The surface this nanobody covers is mostly helical, with a few loop residues at its margins. It is rich in acidic side chains, interspersed with hydrophobic ones such as leucine, valine and proline, and it belongs to a DUF86 domain-containing protein from Microbacteriaceae. Every structure and change in binding described here is computed rather than measured.

The target sequence: MSFEPVPRRDAADRPRHDLANLQDELRRIERRLEERVVGGDRAVFLDGSDSYDAASMAVVRLHGVLERREYAFLLDAVSDTEMRAISTIRNTVSHGGYRSMDDESFWETATLQLPDLVLRLIARADAEPGASGR

The starting nanobody, 119 residues long: QVQLQESGGGLVQAGGSLRLSCAASGITSSNKQMAWYRQTPGKQRERIAIILSNGRTFYVDSVKGRFTISRDDAKNTMYLQMNSLIPEDTAVYYCNLYVKSRDDWESFWGRGTQVTVSS

The predicted pose of the binder on its target:
Amino acid sequence: MSFEPVPRRDAADRPRHDLANLQDELRRIERRLEERVVGGDRAVFLDGSDSYDAASMAVVRLHGVLERREYAFLLDAVSDTEMRAISTIRNTVSHGGYRSMDDESFWETATLQLPDLVLRLIARADAEPGASGR
Amino acid sequence: QVQLQESGGGLVQAGGSLRLSCAASGITSSNKQMAWYRQTPGKQRERIAIILSNGRTFYVDSVKGRFTISRDDAKNTMYLQMNSLIPEDTAVYYCNLYVKSRDDWESFWGRGTQVTVSS
Repeated sequence: MSFEPVPRRDAADRPRHDLANLQDELRRIERRLEERVVGGDRAVFLDGSDSYDAASMAVVRLHGVLERREYAFLLDAVSDTEMRAISTIRNTVSHGGYRSMDDESFWETATLQLPDLVLRLIARADAEPGASGR
Repeated sequence: QVQLQESGGGLVQAGGSLRLSCAASGITSSNKQMAWYRQTPGKQRERIAIILSNGRTFYVDSVKGRFTISRDDAKNTMYLQMNSLIPEDTAVYYCNLYVKSRDDWESFWGRGTQVTVSS
């Protein structure tokens, strides 16, 4: 004779829900970079352009993901240099300091470094125990 | 030491095709992105095509649909297939390798190859 206990609705379900939300957010950031930023022309990458705004928002969202305690496991896949660059850009964007932005460095970060980082984060999140196939 | 060598440039009539190659040596990292740039006199280098580490490719509008970037990782070689060439494609073409090592990114450049499209 076997028993089938009723599944608990508790903190165990919360980490699965949090992980699925993370996977969705990381893929949204990836699509934003790939569709609106990576293929862009450096000459039009200026404050107020579509690609510049998309890159700024991608950094803001990525910073938001990396600062959350429930996602701290992601930091294994992020270098100190990358974290400082993300934080610097996010602070500049959030405080309206676009005049102090190094646009060449930002373009390089947004079109080359961030696409690689986001792919590493997606792979890390997908490998976490409890991840669903997205 | 990383070295890049472009080949395949030359003179071609408008409407013609060329295939550029970029052979890379001295690469020890698999985490790399590769791109083609071009430059006309008096203008800044323009990135026209890129292939990311995941193999996805992106192009500027002026070459989209006519140029195709690809790579052969076994040979450490990148290619640019250039079809339906127009005189405005006349430029020096450079290959670029962008590699992550430990805590930093490093960019390497070839010497360039001239493409000339006659009308």

Residues are numbered sequentially along each chain, not by an antibody scheme. In the binder's CDR2, Phe58 rests on target Glu34 and Val38, and Arg56 forms a salt bridge with that same glutamate. In CDR3, Tyr98 lies across target Glu108, Leu112 and Gln113, with Lys100 and Trp105 also touching the target. CDR1's Gln33 and the framework's Arg47 add hydrogen bonds. Each mutant is built on the running best, which begins as this design.

The Trp105His mutant's affinity for the target is estimated to be close to that of the starting design. Tryptophan lies against target Gln113 and Asp116, whereas the smaller histidine only grazes Glu82. Meanwhile binder Asn54 gains hydrogen bonds to target Glu30 and Glu34, which may offset the loss. Tryptophan stays.

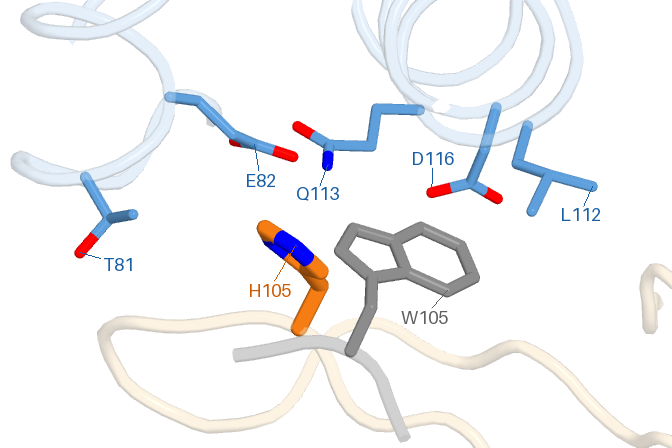
Trp105His near target Glu82, Gln113 and Asp116, with the old side chain in gray, the new one in orange and the target's residues in blue. The close-ups each come from a single predicted structure, whose polar contacts are dashed; some don't hold up in repeat predictions, and the text doesn't count them.

Under Phe58Thr, predicted affinity goes down sharply. The mutant cannot be placed on the target with confidence, so its contacts are unknown. A short threonine probably cannot replace the broad ring that covers target Glu34 and Val38.

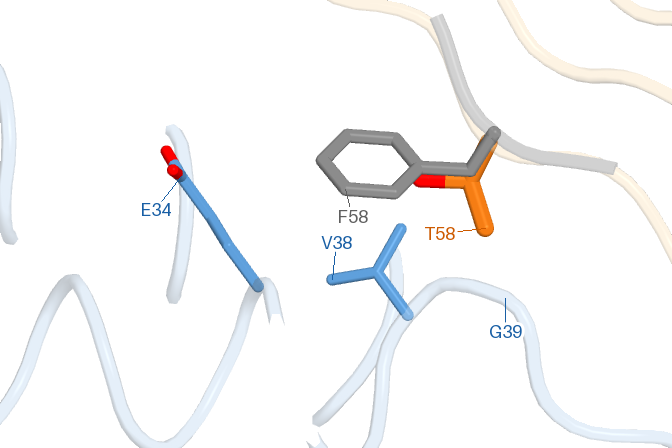
Phe58Thr laid onto the earlier design's pose, beside target Glu34, Val38 and Gly39.

Binding after Lys100His is predicted to be stronger. The lysine holds its positive charge close to that of target Arg120. Histidine, usually neutral, keeps the contact with Arg120 and adds one with target Glu82, so it plausibly packs better while easing the repulsion. This mutant becomes the running best.

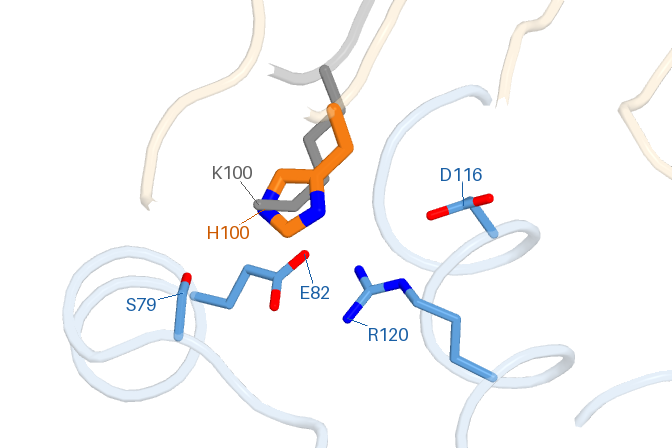
Lys100His among target Ser79, Glu82, Asp116 and Arg120.

Leu52Phe makes modelled binding weaker. This CDR2 leucine leans on target Glu34, while phenylalanine meets Val38 and Pro115 instead. Binder Arg47 and Asn54 lose hydrogen bonds to the target, suggesting that the extra bulk disturbs the surrounding fit.

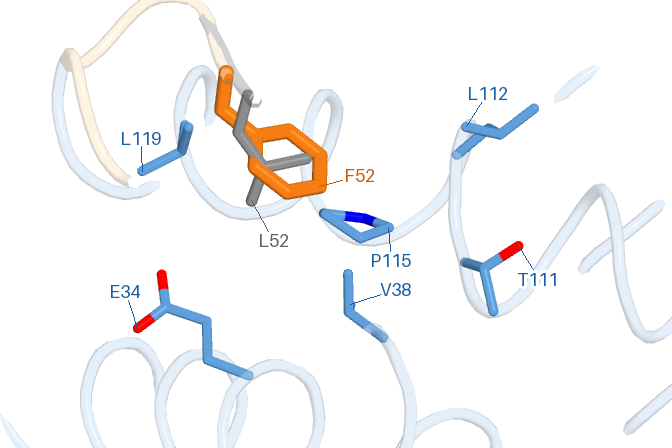
Leu52Phe with target Glu34, Val38 and Pro115.

Against the running best, the Tyr98Ser mutant loses heavily on predicted affinity. Tyrosine presses against target Leu112 and Gln113 and hydrogen-bonds to the latter. Serine makes no lasting contact: it has a hydroxyl too, but apparently lacks the reach to use it.

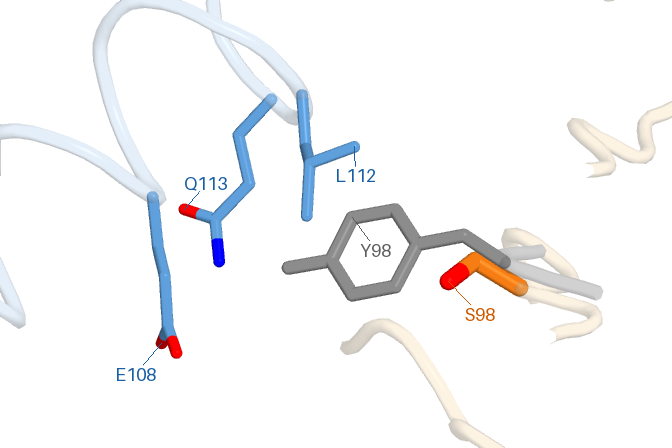
Tyr98Ser opposite target Glu108, Leu112 and Gln113.

Relative to the running best, Gln33Val + Phe58Ile + Trp105Ser is expected to make the nanobody a much poorer binder. Its pose shifts, and Val33 touches target Asp116 in place of glutamine's hydrogen bond to the Leu112 backbone. Binder Ile58 keeps target Val38 but loses Glu34, while Ser105 trades tryptophan's contacts for a hydrogen bond to target Ser79. No one mutation can be assigned the blame.

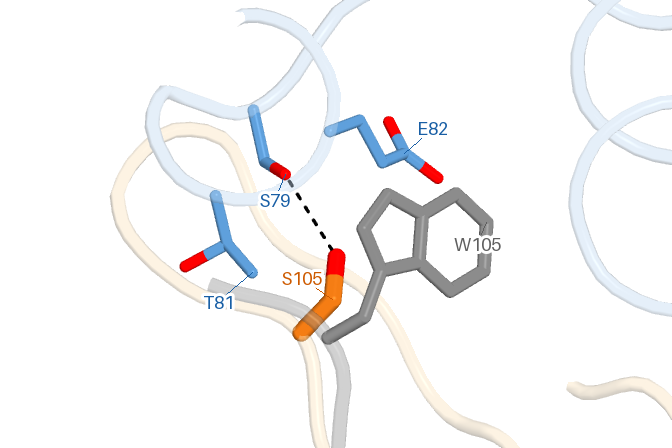
Trp105Ser near target Ser79, Thr81 and Glu82, with the old binder laid onto the new pose.

The Trp105Tyr mutant's affinity is estimated to be higher than that of the running best. In the running best, tryptophan hydrogen-bonds to target Glu82 and lies against Gln113 and Asp116. Tyrosine keeps all of this and adds hydrogen bonds to target Asp116, Arg120 and the backbone of Gln113. A ring tipped with a hydroxyl, which can both donate and accept, seems well suited to this patch of mixed charge. Tyr105 is carried forward alongside His100.

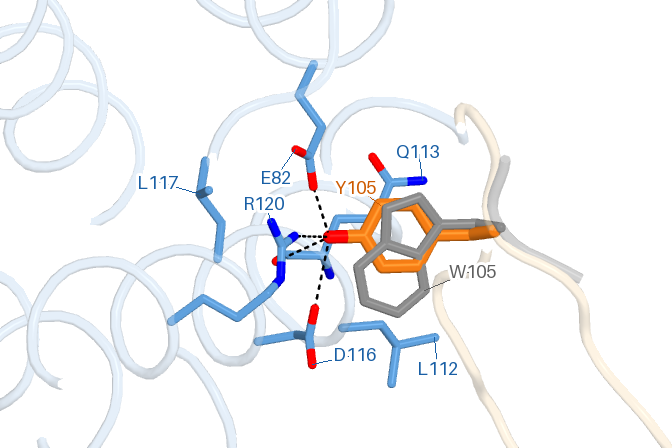
Trp105Tyr among target Glu82, Gln113, Asp116 and Arg120.

Under Phe58Tyr + Tyr98Ser + His100Glu, computed affinity falls steeply, and no reliable pose emerges. Tyr98Ser is already damaging alone and could be explanation enough. A glutamate at binder position 100 might also repel target Glu82, but neither its effect nor that of Tyr58 can be separated out.

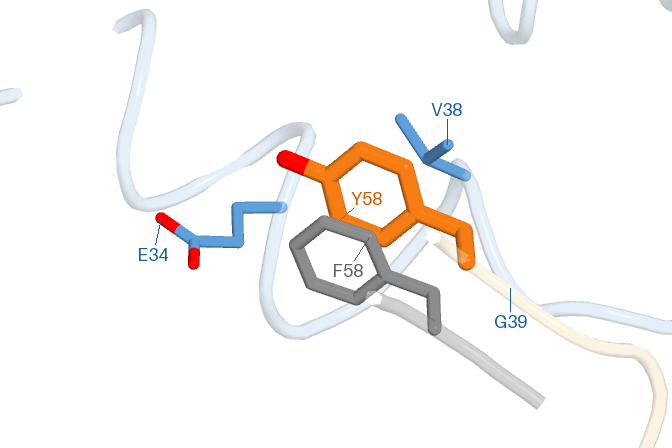
Phe58Tyr beside target Glu34, Val38 and Gly39.

Binding after Phe58Asn is predicted to be far weaker. Asparagine still touches target Val38 but no longer covers Glu34, which also loses its hydrogen bond from binder Asn54. As with threonine, a small polar side chain looks like a poor substitute for the ring.

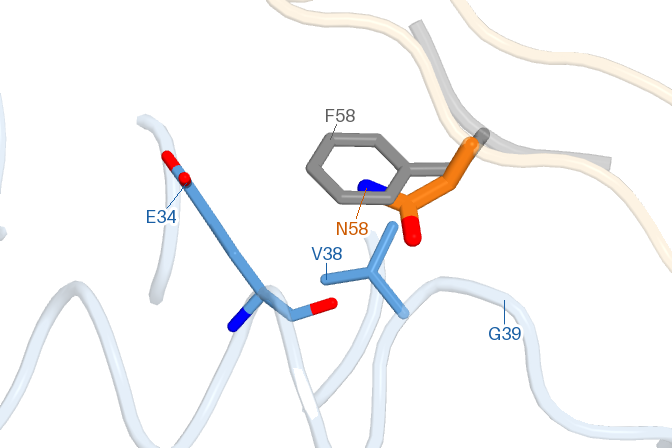
Phe58Asn with target Glu34, Val38 and Gly39.

Tyr98Glu makes expected binding much weaker. In the running best, the tyrosine hydrogen-bonds to target Glu108 and Gln113 and rests on Leu112. The mutant has no trustworthy pose, but removing the ring and bringing a negative charge toward Glu108 are both likely costs.

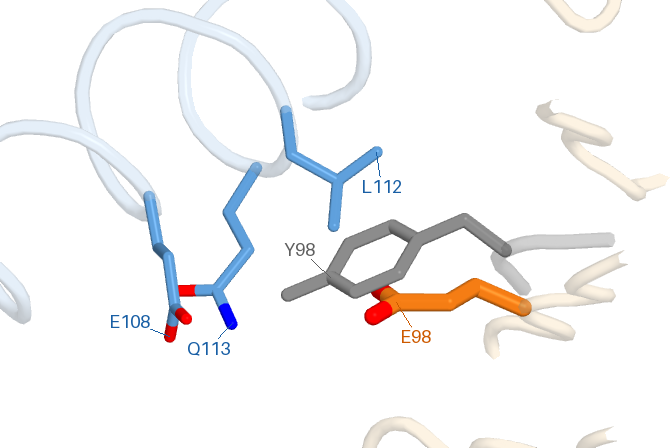
Tyr98Glu near target Glu108, Leu112 and Gln113.

Against the running best, the Tyr98Phe + His100Leu + Arg102Gly mutant roughly ties on predicted affinity. Binder Phe98 gives up tyrosine's hydrogen bonds yet stays against target Leu112 and Gln113. Leu100 touches target Ser79 instead of Glu82 and Arg120, and Gly102 loses arginine's faint contact with Ser79. The tie hints that the ring at position 98 matters more than its hydroxyl, although the other mutations could be masking a cost. None of the three is kept.

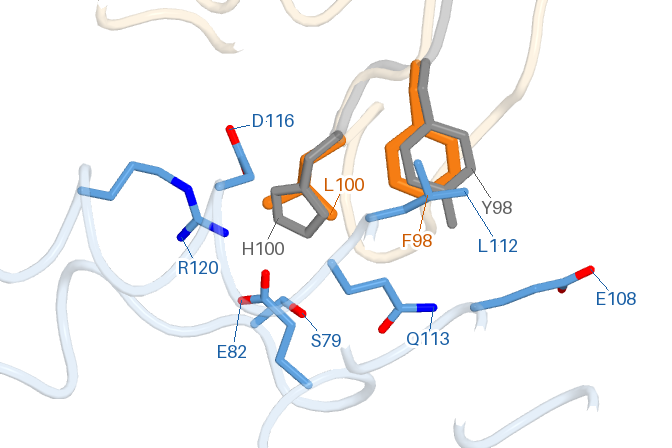
Tyr98Phe and His100Leu with target Ser79, Glu82, Leu112, Gln113 and Arg120.

Relative to the running best, Phe58Gln gives a much poorer predicted binder. Glutamine hydrogen-bonds to the backbone of target Glu34 and touches Val38 and Gly39, but the ring's packing against Glu34 is gone, and binder Leu52 loses target Pro115. A new hydrogen bond apparently does not repay the loss of a broad nonpolar face.

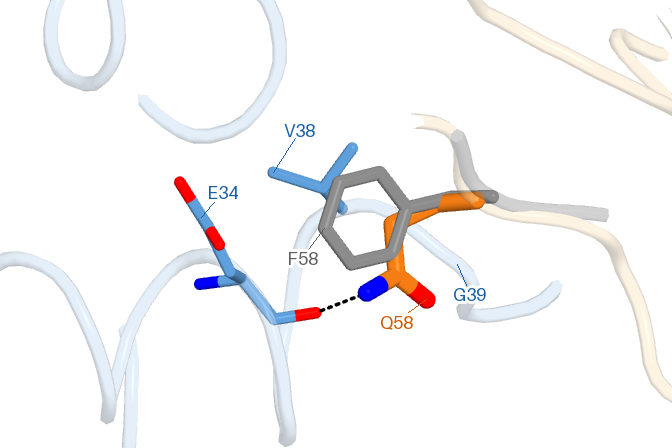
Phe58Gln next to target Glu34, Val38 and Gly39.

The Asn54Ile + Tyr98Arg + Tyr105Gln mutant's affinity is estimated to be far below that of the running best. It removes both CDR3 tyrosines at the interface, along with the asparagine that hydrogen-bonds to target Glu30 and Glu34. With three simultaneous changes and no dependable pose, the loss cannot be apportioned.

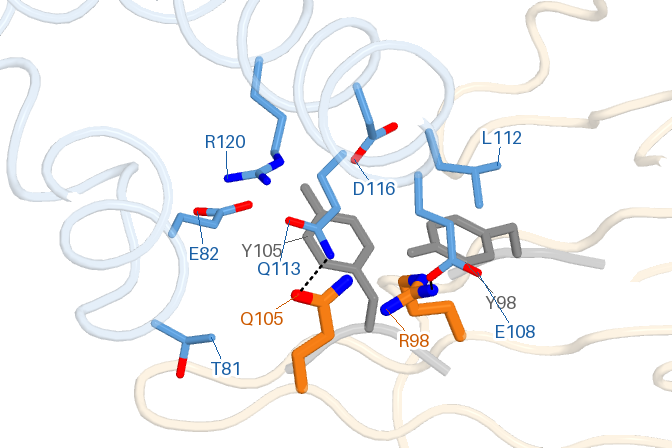
Tyr105Gln and Tyr98Arg with target Glu82, Glu108, Leu112, Gln113 and Asp116.

Under His100Tyr, modelled affinity goes down. Tyrosine touches target Glu82 and Arg120 just as histidine does, while binder Arg47 swaps contact with target Leu112 for a hydrogen bond to the Val38 backbone. These contacts do not clearly explain the drop.

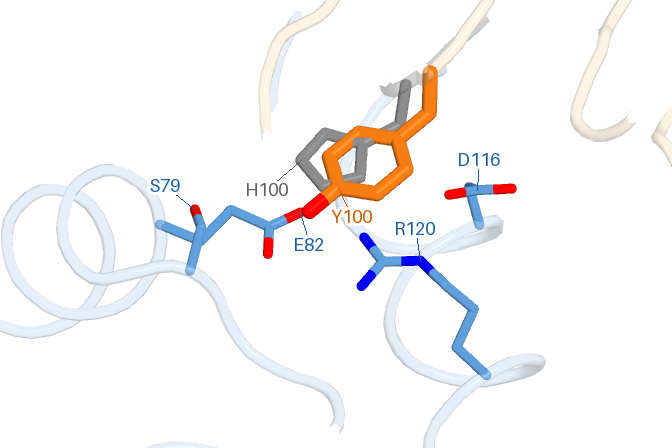
His100Tyr among target Ser79, Glu82, Asp116 and Arg120.

Binding after Tyr105Ile is computed to be much weaker. Isoleucine settles against target Thr81 and Glu82, but its side chain can make none of tyrosine's hydrogen bonds to Glu82, Gln113, Asp116 and Arg120. Hydrophobic bulk alone seems insufficient for this polar patch.

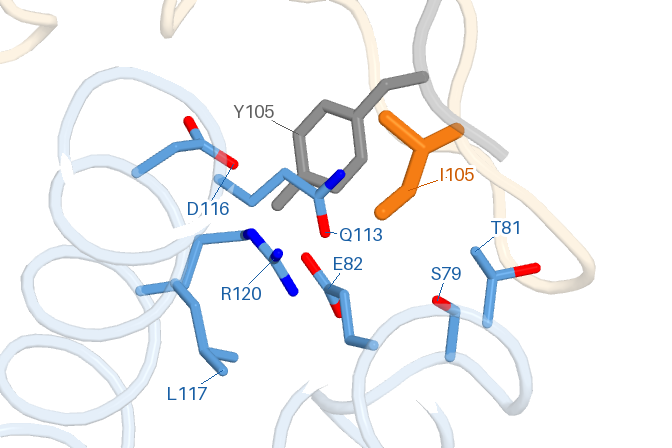
Tyr105Ile near target Thr81, Glu82, Gln113, Asp116 and Arg120.

Arg102Pro makes predicted binding weaker. Either residue only brushes target Ser79, so direct contact says little. Proline restricts the backbone and may reshape CDR3, which would fit with binder His100 losing its contact with target Glu82.

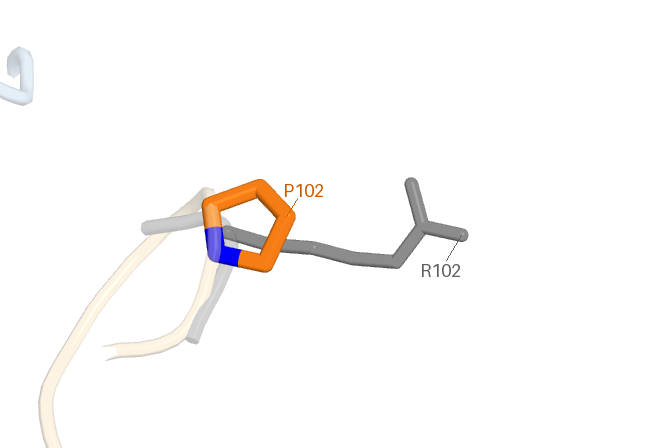
Arg102Pro, with no target residue close enough to be drawn.

Against the running best, the Leu52Val + His100Lys + Tyr105Thr mutant loses by a wide margin on expected affinity, and its placement on the target is uncertain. It shortens the leucine that touches target Glu34 and Pro115, restores the lysine that sat near target Arg120, and removes the binder's Tyr105 ring. Any of these could contribute.

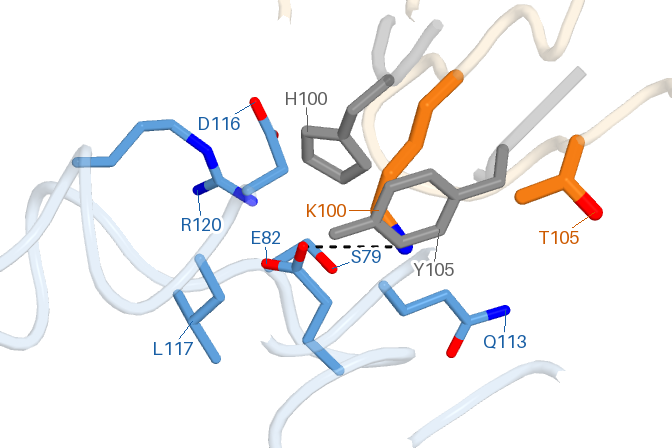
Tyr105Thr and His100Lys with target Glu82, Gln113, Asp116 and Arg120.

Relative to the running best, Thr57Pro + His100Arg + Asp104Glu is predicted to make the nanobody a better binder. Arg100 turns histidine's packing against target Glu82 into a salt bridge, although it also brings a positive charge back near target Arg120. Binder positions 57 and 104 make no consistent target contact before or after. The salt bridge is a tempting explanation, but the other two mutations could act through loop shape, and none is tested alone. All three are kept.

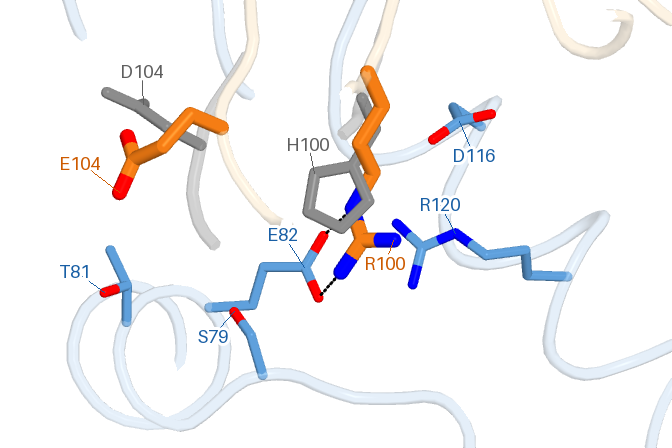
His100Arg and Asp104Glu with target Ser79, Glu82, Asp116 and Arg120.

That mutant is the best design overall. It differs from the start by Thr57Pro + Lys100Arg + Asp104Glu + Trp105Tyr, is predicted to bind far better than the start, and has a confidently modelled interface.

The final sequence: QVQLQESGGGLVQAGGSLRLSCAASGITSSNKQMAWYRQTPGKQRERIAIILSNGRPFYVDSVKGRFTISRDDAKNTMYLQMNSLIPEDTAVYYCNLYVRSRDEYESFWGRGTQVTVSS

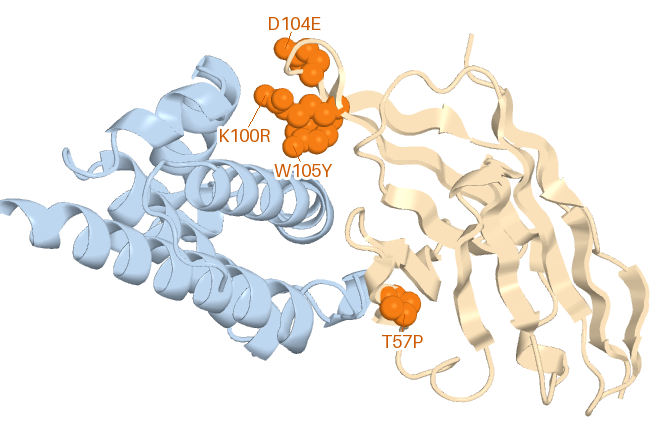
The whole final complex, with the target in pale blue, the binder in pale orange and the side chains that differ from the start as orange spheres.

For this target, the predictions favor three aromatic anchors on the binder. Position 58 prefers phenylalanine over target Glu34 and Val38, with threonine, asparagine and glutamine all far worse. Position 98 wants a ring against target Leu112 and Gln113, where tyrosine also hydrogen-bonds to Glu108 and Gln113, and phenylalanine appears tolerable in the one combination tried. Position 105 does best with tyrosine, which combines packing with hydrogen bonds to target Glu82, Gln113, Asp116 and Arg120.

Binder position 100, between the opposite charges of target Glu82 and Arg120, is subtler. Histidine is favored over lysine and tyrosine, yet the best design has an arginine paired with Glu82, so charge alone does not decide the matter. At binder position 52, leucine is favored over the larger phenylalanine. The predictions also argue against proline at binder position 102 and, most strongly, against trading any of the three anchors for a non-aromatic side chain.